How does a binder grip a surface that is both oily and charged? The site on the nicking enzyme V.NmeAIP from Neisseria meningitidis is largely helical, with phenylalanines and leucines lying among lysines and arginines. A partner has to cover hydrophobic groups without stranding charges away from water.

The target sequence is: MTDIFTTSKRSFVMLKIHSKETKPEVLVRKFLFFQGFRYRKNDKRYVGKPDIVLSKYKTVVFIHGCFWYGHSCNKGHIPKSNTDFWLEKITKNCERDIKNETELEKIGFKVIVVWECELKNKAICRERLNRLVREIKDAV

The binder is a nanobody, which starts as: EVQLVESGGGLVQPGRSLTLSCAASGFTIEDKVMGWYRQAPGKQRELVAAIIDGLTFYADSVKGRFTISRDNAKNSIYLQMNSLRPEDTALYYCAALDFKKMKFYWGQGTQVTVSS

All structures and outcomes here are computed rather than measured, so real binding may differ. Residues are numbered sequentially along each chain, without an antibody numbering scheme. Every mutation is in the nanobody, whose binding loops are CDR1, CDR2 and CDR3. Each mutant is made from, and compared with, the best design so far, called the working design.

## Mutant 1

Q: What does Ile29→Val + Gly54→Asp do?

A: The pair is predicted to be neutral and is not kept. Position 29, in CDR1, has no steady target contact with either side chain. In CDR2, Gly54 only grazes the target's Lys122, whereas Asp54 forms a salt bridge with it. The neighbouring Asp53 loses its packing against target Lys30, which may offset the gain.

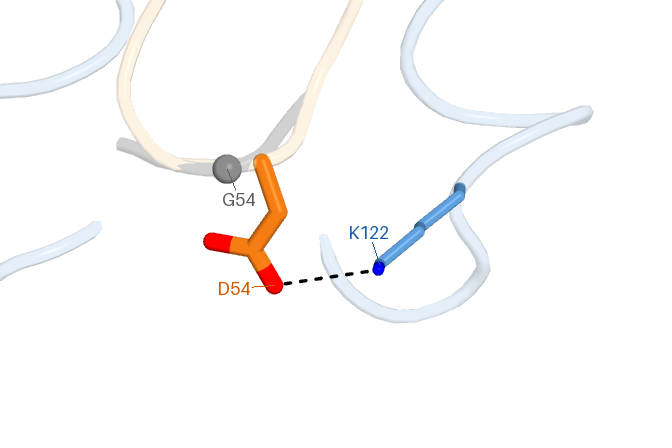
Gly54→Asp beside target Lys122, with the old side chain in gray, the new one in orange and the target in blue. These views use one predicted model apiece and draw its polar contacts as dashes; the text follows the consensus of the predictions, so the two can differ.

## Mutant 2

Q: How does Tyr58→Gln + Leu97→Glu fare?

A: Predicted binding is about the same, so the working design stays. Position 58, in CDR2, remains at the fringe of the interface. In CDR3, Glu97 lies against target Phe33 and Phe34 as leucine does, and adds a hydrogen bond to the Phe34 backbone. Its methylene groups may partly stand in for leucine, although the binder's Asp53 and Phe104 lose some packing.

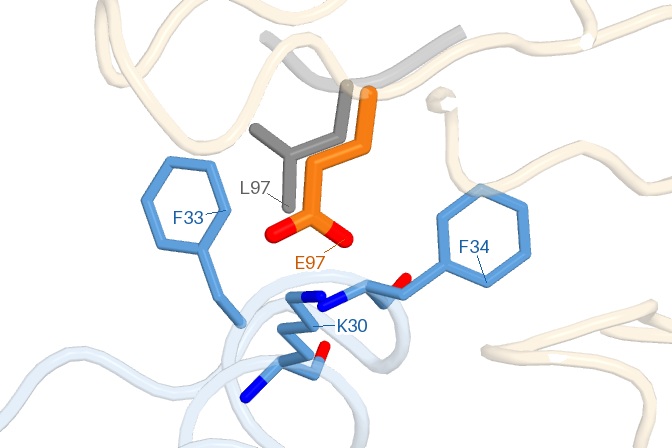
Leu97→Glu with target Lys30, Phe33 and Phe34.

## Mutant 3

Q: What follows from Phe99→Asp in CDR3?

A: This mutation is predicted to be harmless, but brings no gain and is dropped. Phe99 rests on the target's Arg29 and Lys30, while the shorter aspartate reaches only Lys30. A negative charge near these basic residues may compensate for the lost ring.

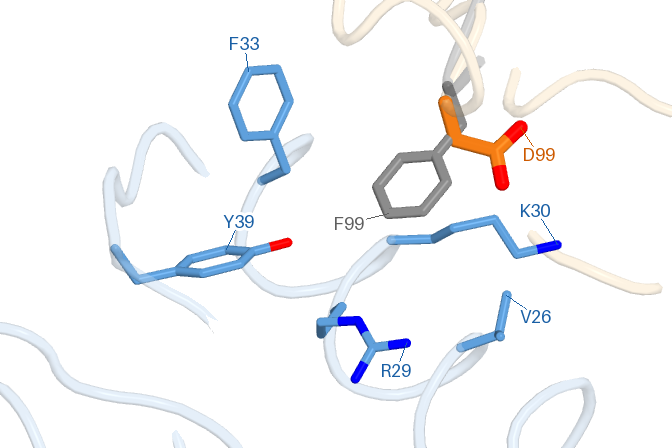
Phe99→Asp among target Val26, Arg29, Lys30, Phe33 and Tyr39.

## Mutant 4

Q: What about Phe99→Asp + Phe104→Glu, both in CDR3?

A: The combination is predicted to impair binding severely and is rejected. Phe104 normally covers target Phe33 and Phe34, but the mutant cannot be placed reliably, so its contacts are unknown. Since Asp99 alone is tolerated, the likely cause is a charge replacing the ring at 104, perhaps compounded by the change at 99.

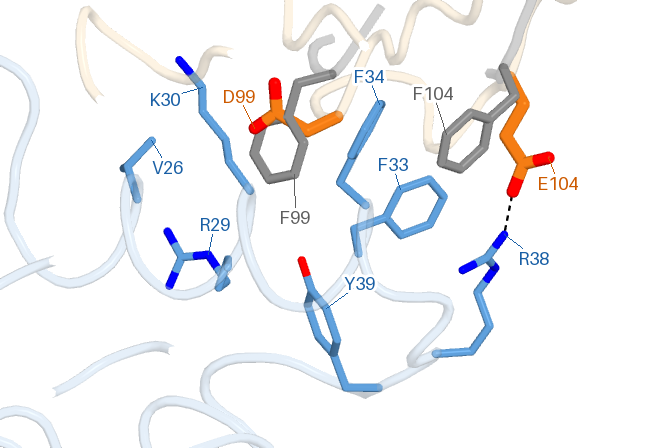
Phe99→Asp + Phe104→Glu with target residues including Arg29, Lys30, Phe33 and Phe34.

## Mutant 5

Q: How does CDR2 respond to Thr56→Tyr + Phe57→Asp?

A: The pair is predicted to be strongly deleterious and is discarded. In the working design, Thr56 hydrogen-bonds to target Arg126, and Phe57 sits against target Phe31, Arg126 and Leu129. The mutant has no trustworthy binding arrangement. Burying aspartate in that largely nonpolar patch is plausibly costly, but the bulky tyrosine could also contribute.

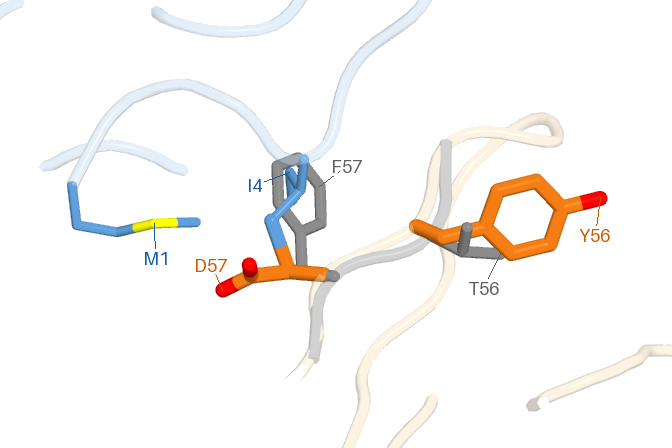
Thr56→Tyr + Phe57→Asp near target Met1 and Ile4, with the old binder overlaid on the new pose.

## Mutant 6

Q: What is the effect of Ile52→Val + Ala96→Asp?

A: It is predicted to be very harmful, and the working design stands. Ile52, in CDR2, contacts target Lys30 and Phe31, while Ala96, in CDR3, just brushes target Phe34. No dependable complex emerges for the mutant. Adding a charge at the base of CDR3 seems more disruptive than removing a methylene group, though this pair cannot separate the two.

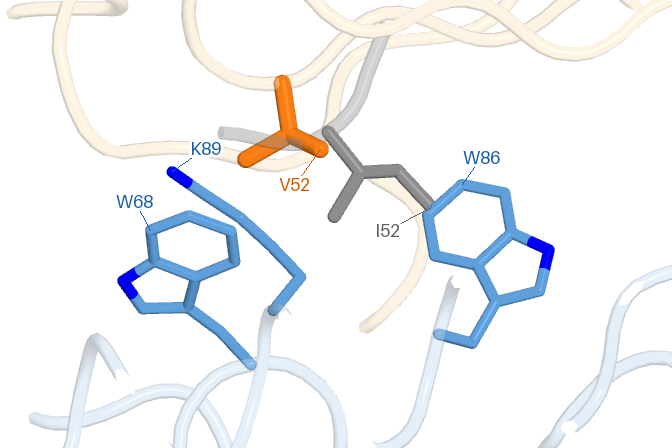
Ile52→Val near target Trp68, Trp86 and Lys89, with the old binder superimposed on the new pose.

## Mutant 7

Q: Does Met34→Trp in CDR1 change anything?

A: The mutation is predicted to be neutral and is left out. Both side chains make only glancing contact with the target's Phe34, so the larger one appears to add little to the interface.

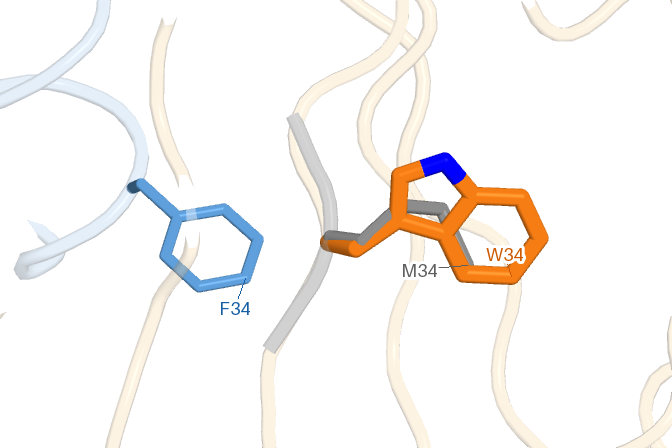
The binder's Met34→Trp beside the target's Phe34.

## Mutant 8

Q: What happens with Phe57→Met + Phe99→Asp?

A: These mutations are predicted to impair binding and are not kept. Met57 still meets target Phe31 and Arg126 but loses Leu129, and other CDR2 residues lose packing against target Leu27 and Lys30. Asp99 gains a salt bridge to that lysine. Because Asp99 alone is tolerated, a poorer fit of flexible methionine is the likelier explanation.

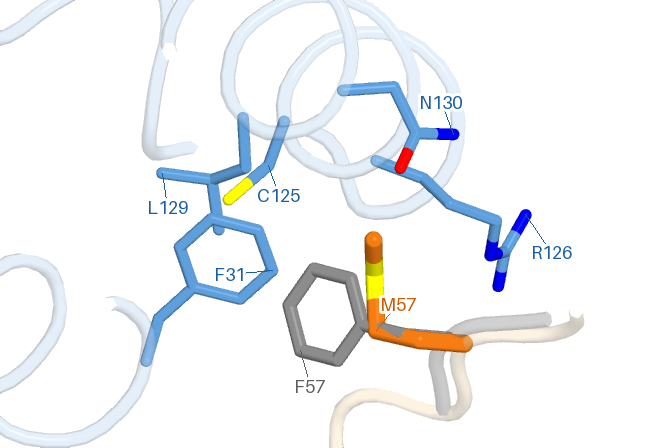
Phe57→Met with target Phe31, Cys125, Arg126, Leu129 and Asn130.

## Mutant 9

Q: How does Phe104→Trp compare?

A: The swap is predicted to be harmless, with no advantage to carry forward. Tryptophan covers target Phe33 and Phe34 just as phenylalanine does, suggesting room for a larger ring. Elsewhere, the binder's Lys63 comes near target Arg126, a potentially repulsive pairing.

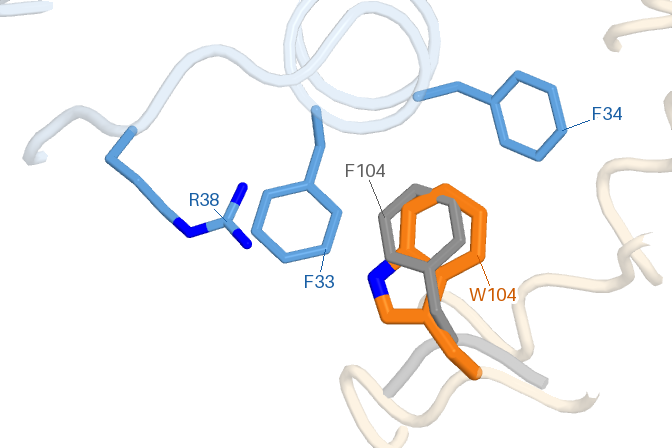
Phe104→Trp with target Phe33, Phe34 and Arg38.

## Mutant 10

Q: What comes of Phe99→Gln + Phe104→Tyr?

A: This mutant is predicted to be highly deleterious and is rejected. The original rings together span target Arg29, Lys30, Phe33 and Phe34. The mutant's placement is too uncertain for contacts to explain the result. Each position tolerates a different single mutation, so making both more polar at once may be the problem.

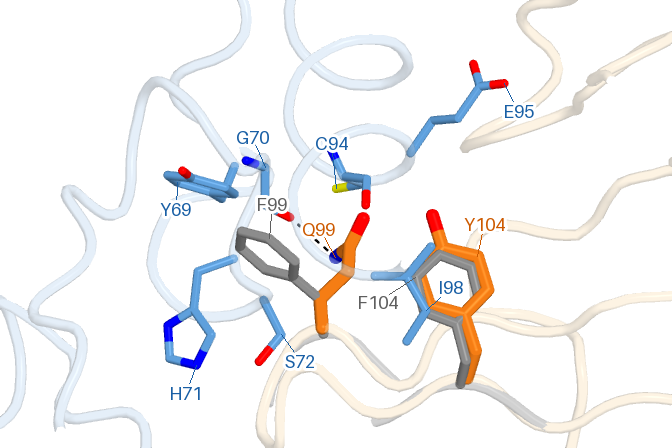
Phe99→Gln + Phe104→Tyr near target residues including Tyr69, His71 and Glu95, with the old binder overlaid on the new pose.

## Mutant 11

Q: What does Ile29→Val + Thr56→Asp do?

A: The pair is predicted to improve binding, and both mutations enter the working design. Where Thr56 offers hydrogen bonding to target Arg126, Asp56 forms a salt bridge, matching a carboxylate to the positive guanidinium group. Position 29 still has no steady target contact. The salt bridge is therefore a plausible explanation, although Asp56 is not tested alone.

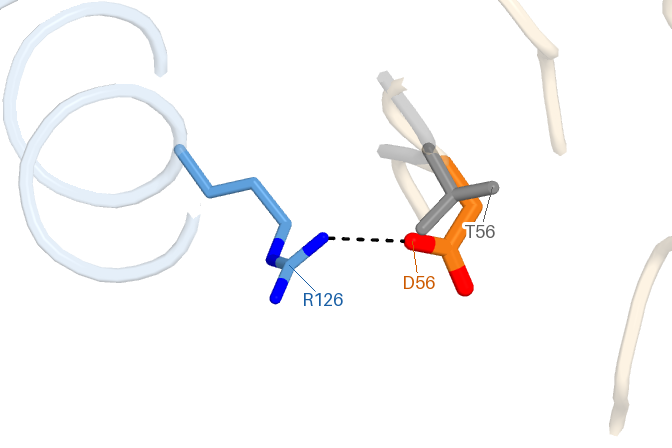
Thr56→Asp beside target Arg126.

## Mutant 12

Q: How does Phe57→Ile fare?

A: This single mutation is predicted to be beneficial and is carried forward. Isoleucine retains the contacts with target Phe31, Arg126 and Leu129 and adds Asn130. Backbone hydrogen bonds also appear from binder Gly54 to target Lys122 and from binder Tyr58 to target Asn130. Contact with target Leu27 shifts from the binder's Asp53 and Leu55 to Ile52. A compact, branched hydrophobe seems to let CDR2 settle more closely against the helices.

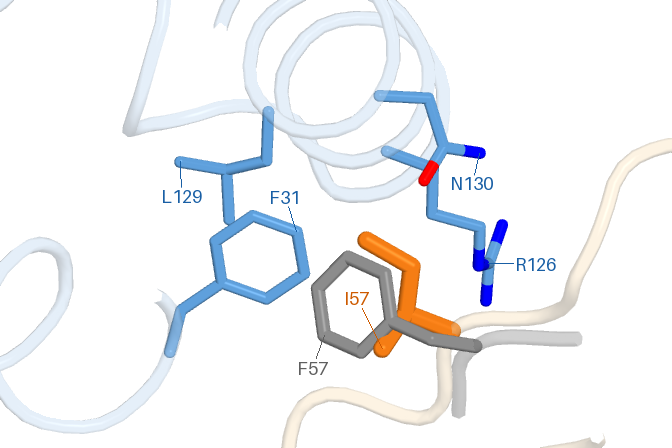
Phe57→Ile among target Phe31, Arg126, Leu129 and Asn130.

## Mutant 13

Q: What is the effect of Gly54→Asp + Met102→Lys?

A: The pair is predicted to be slightly helpful and joins the working design. Asp54 keeps glycine's backbone hydrogen bond to target Lys122, without the salt bridge seen in mutant 1. In CDR3, Lys102 leans on target Phe33 as methionine does, and binder Phe99 now reaches that ring too. These small differences do not show which mutation is responsible.

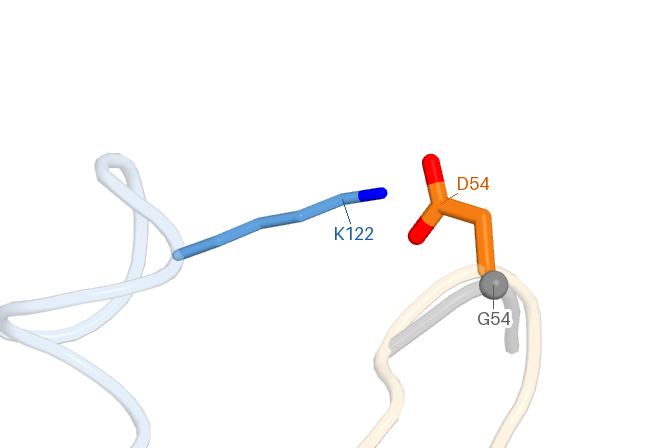
Gly54→Asp next to target Lys122.

## Mutant 14

Q: What about Val33→Ser + Phe104→Ile?

A: Together they are predicted to be neutral, and neither is retained. In CDR1, Ser33 keeps valine's contact with target Phe34 but loses Lys30. Ile104 holds on to target Phe33 but loses Phe34. The binder's Ile52 and Leu97 pick up target Phe34 and Lys30, respectively, which may compensate for these and other lost contacts.

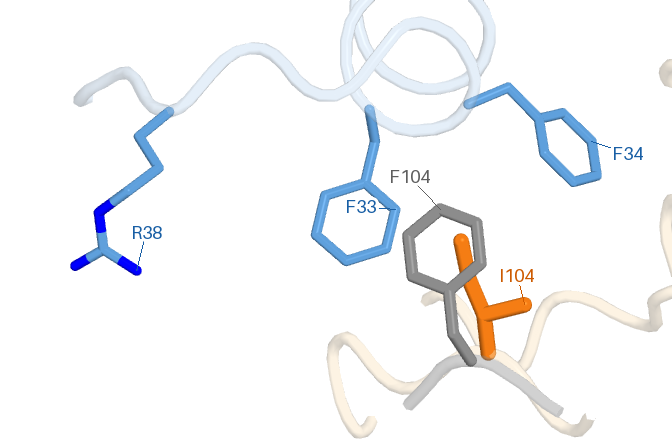
Phe104→Ile with target Phe33, Phe34 and Arg38.

## Mutant 15

Q: What follows from Ile52→Val + Lys102→Leu?

A: Binding is predicted to be essentially unchanged, so the working design stays. Val52 preserves isoleucine's contacts with target Leu27, Lys30 and Phe31, and Leu102 takes lysine's place on target Phe33. Tolerance of valine here points to Ala96→Asp as the trouble in mutant 6, although the surrounding sequence now differs.

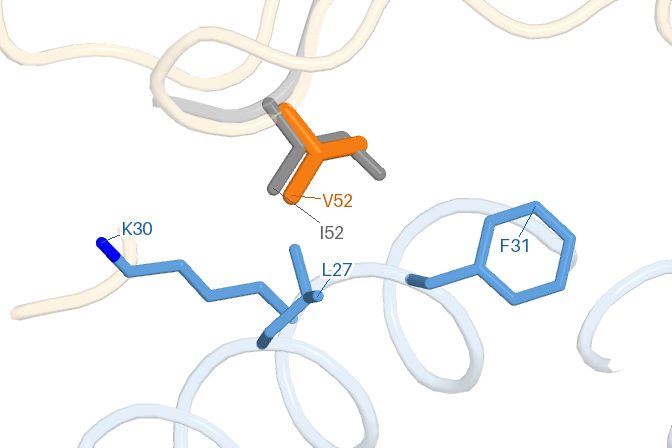
Ile52→Val with target Leu27, Lys30 and Phe31.

## Mutant 16

Q: How does Met34→Leu + Ile52→Leu compare?

A: The pair is predicted to be harmful and is dropped. Binder position 34 remains marginal to the interface. Leu52 keeps target Lys30 and Phe31 but loses Leu27, and a new salt bridge from binder Asp53 to target Lys23 does not rescue the design. Position 52 may prefer branching next to the backbone, as in isoleucine and valine, though an effect of Leu34 on the nanobody's core cannot be excluded.

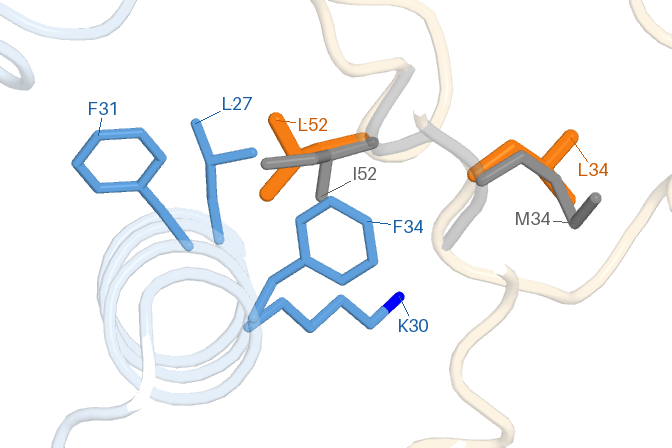
Met34→Leu + Ile52→Leu with target Leu27, Lys30, Phe31 and Phe34.

## Mutant 17

Q: What happens with Tyr58→Gln + Leu97→Ile?

A: This combination is predicted to impair binding and is set aside. Gln58 keeps the backbone hydrogen bond to target Asn130, and Ile97 still meets target Phe33 and Phe34. The losses lie elsewhere: binder Leu47, Leu55 and Ile57 part from target Gln35, Cys125 and Asn130, respectively. That suggests a subtle shift of the whole interface, which cannot be assigned to either mutation.

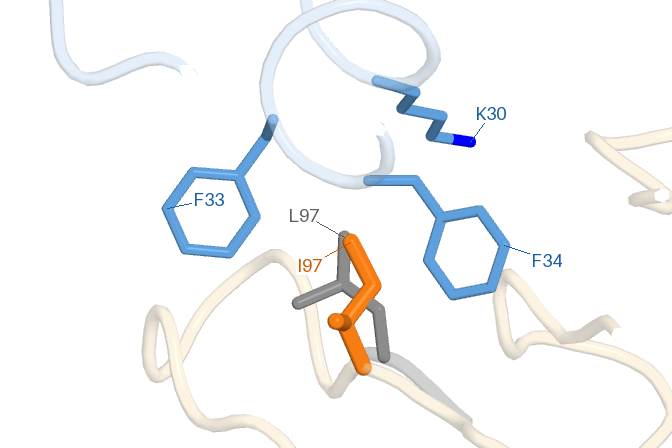
Leu97→Ile with target Lys30, Phe33 and Phe34.

## Mutant 18

Q: What does Leu97→Glu do by itself?

A: It is predicted to be neutral and is not adopted. As in mutant 2, glutamate preserves leucine's contacts with target Phe33 and Phe34 and hydrogen-bonds to the Phe34 backbone. Lost packing elsewhere, including that of binder Phe104 against target Phe33, may cancel the benefit.

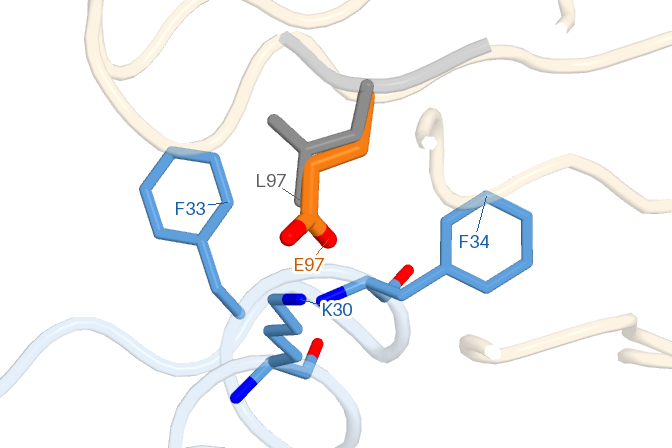
Leu97→Glu beside target Lys30, Phe33 and Phe34.

## What the predictions favor

The best design overall is: EVQLVESGGGLVQPGRSLTLSCAASGFTVEDKVMGWYRQAPGKQRELVAAIIDDLDIYADSVKGRFTISRDNAKNSIYLQMNSLRPEDTALYYCAALDFKKKKFYWGQGTQVTVSS

It carries Ile29→Val + Gly54→Asp + Thr56→Asp + Phe57→Ile + Met102→Lys. Together these are predicted to improve binding greatly over the start, with moderate confidence in the modelled interface.

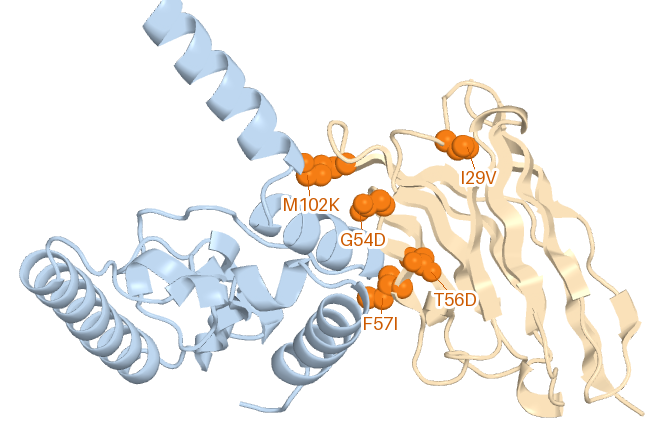
The final complex, with the target in pale blue, the binder in pale orange and side chains that differ from the start as orange spheres.

The predictions favor a largely hydrophobic cover over the target's Phe33 and Phe34. It comes from the binder's Val33, the unvaried framework residues Tyr37, Leu47 and Ala50, and Ala95, Leu97, Phe99 and Phe104 in CDR3. Position 104 accepts phenylalanine, tryptophan or isoleucine, 97 accepts glutamate as well as leucine, and 102 takes methionine, lysine or leucine. Around target Leu27, Phe31 and Leu129, compact branched side chains are preferred: isoleucine at binder position 57, the only gain traced to a single mutation, and isoleucine or valine at 52.

Around this core, the favored design pairs opposite charges. Binder Asp53 and Asp56 meet target Lys30 and Arg126, while framework Asp60 and Lys63 meet target Arg134 and Glu127. An extra salt bridge does not guarantee a predicted gain, however.

The changes to avoid all come from paired mutations, so individual blame is tentative. The predictions disfavor aspartate or methionine at 57, aspartate at 96, leucine at both 34 and 52, glutamine at 58 combined with isoleucine at 97, and more polar side chains at 99 and 104 together.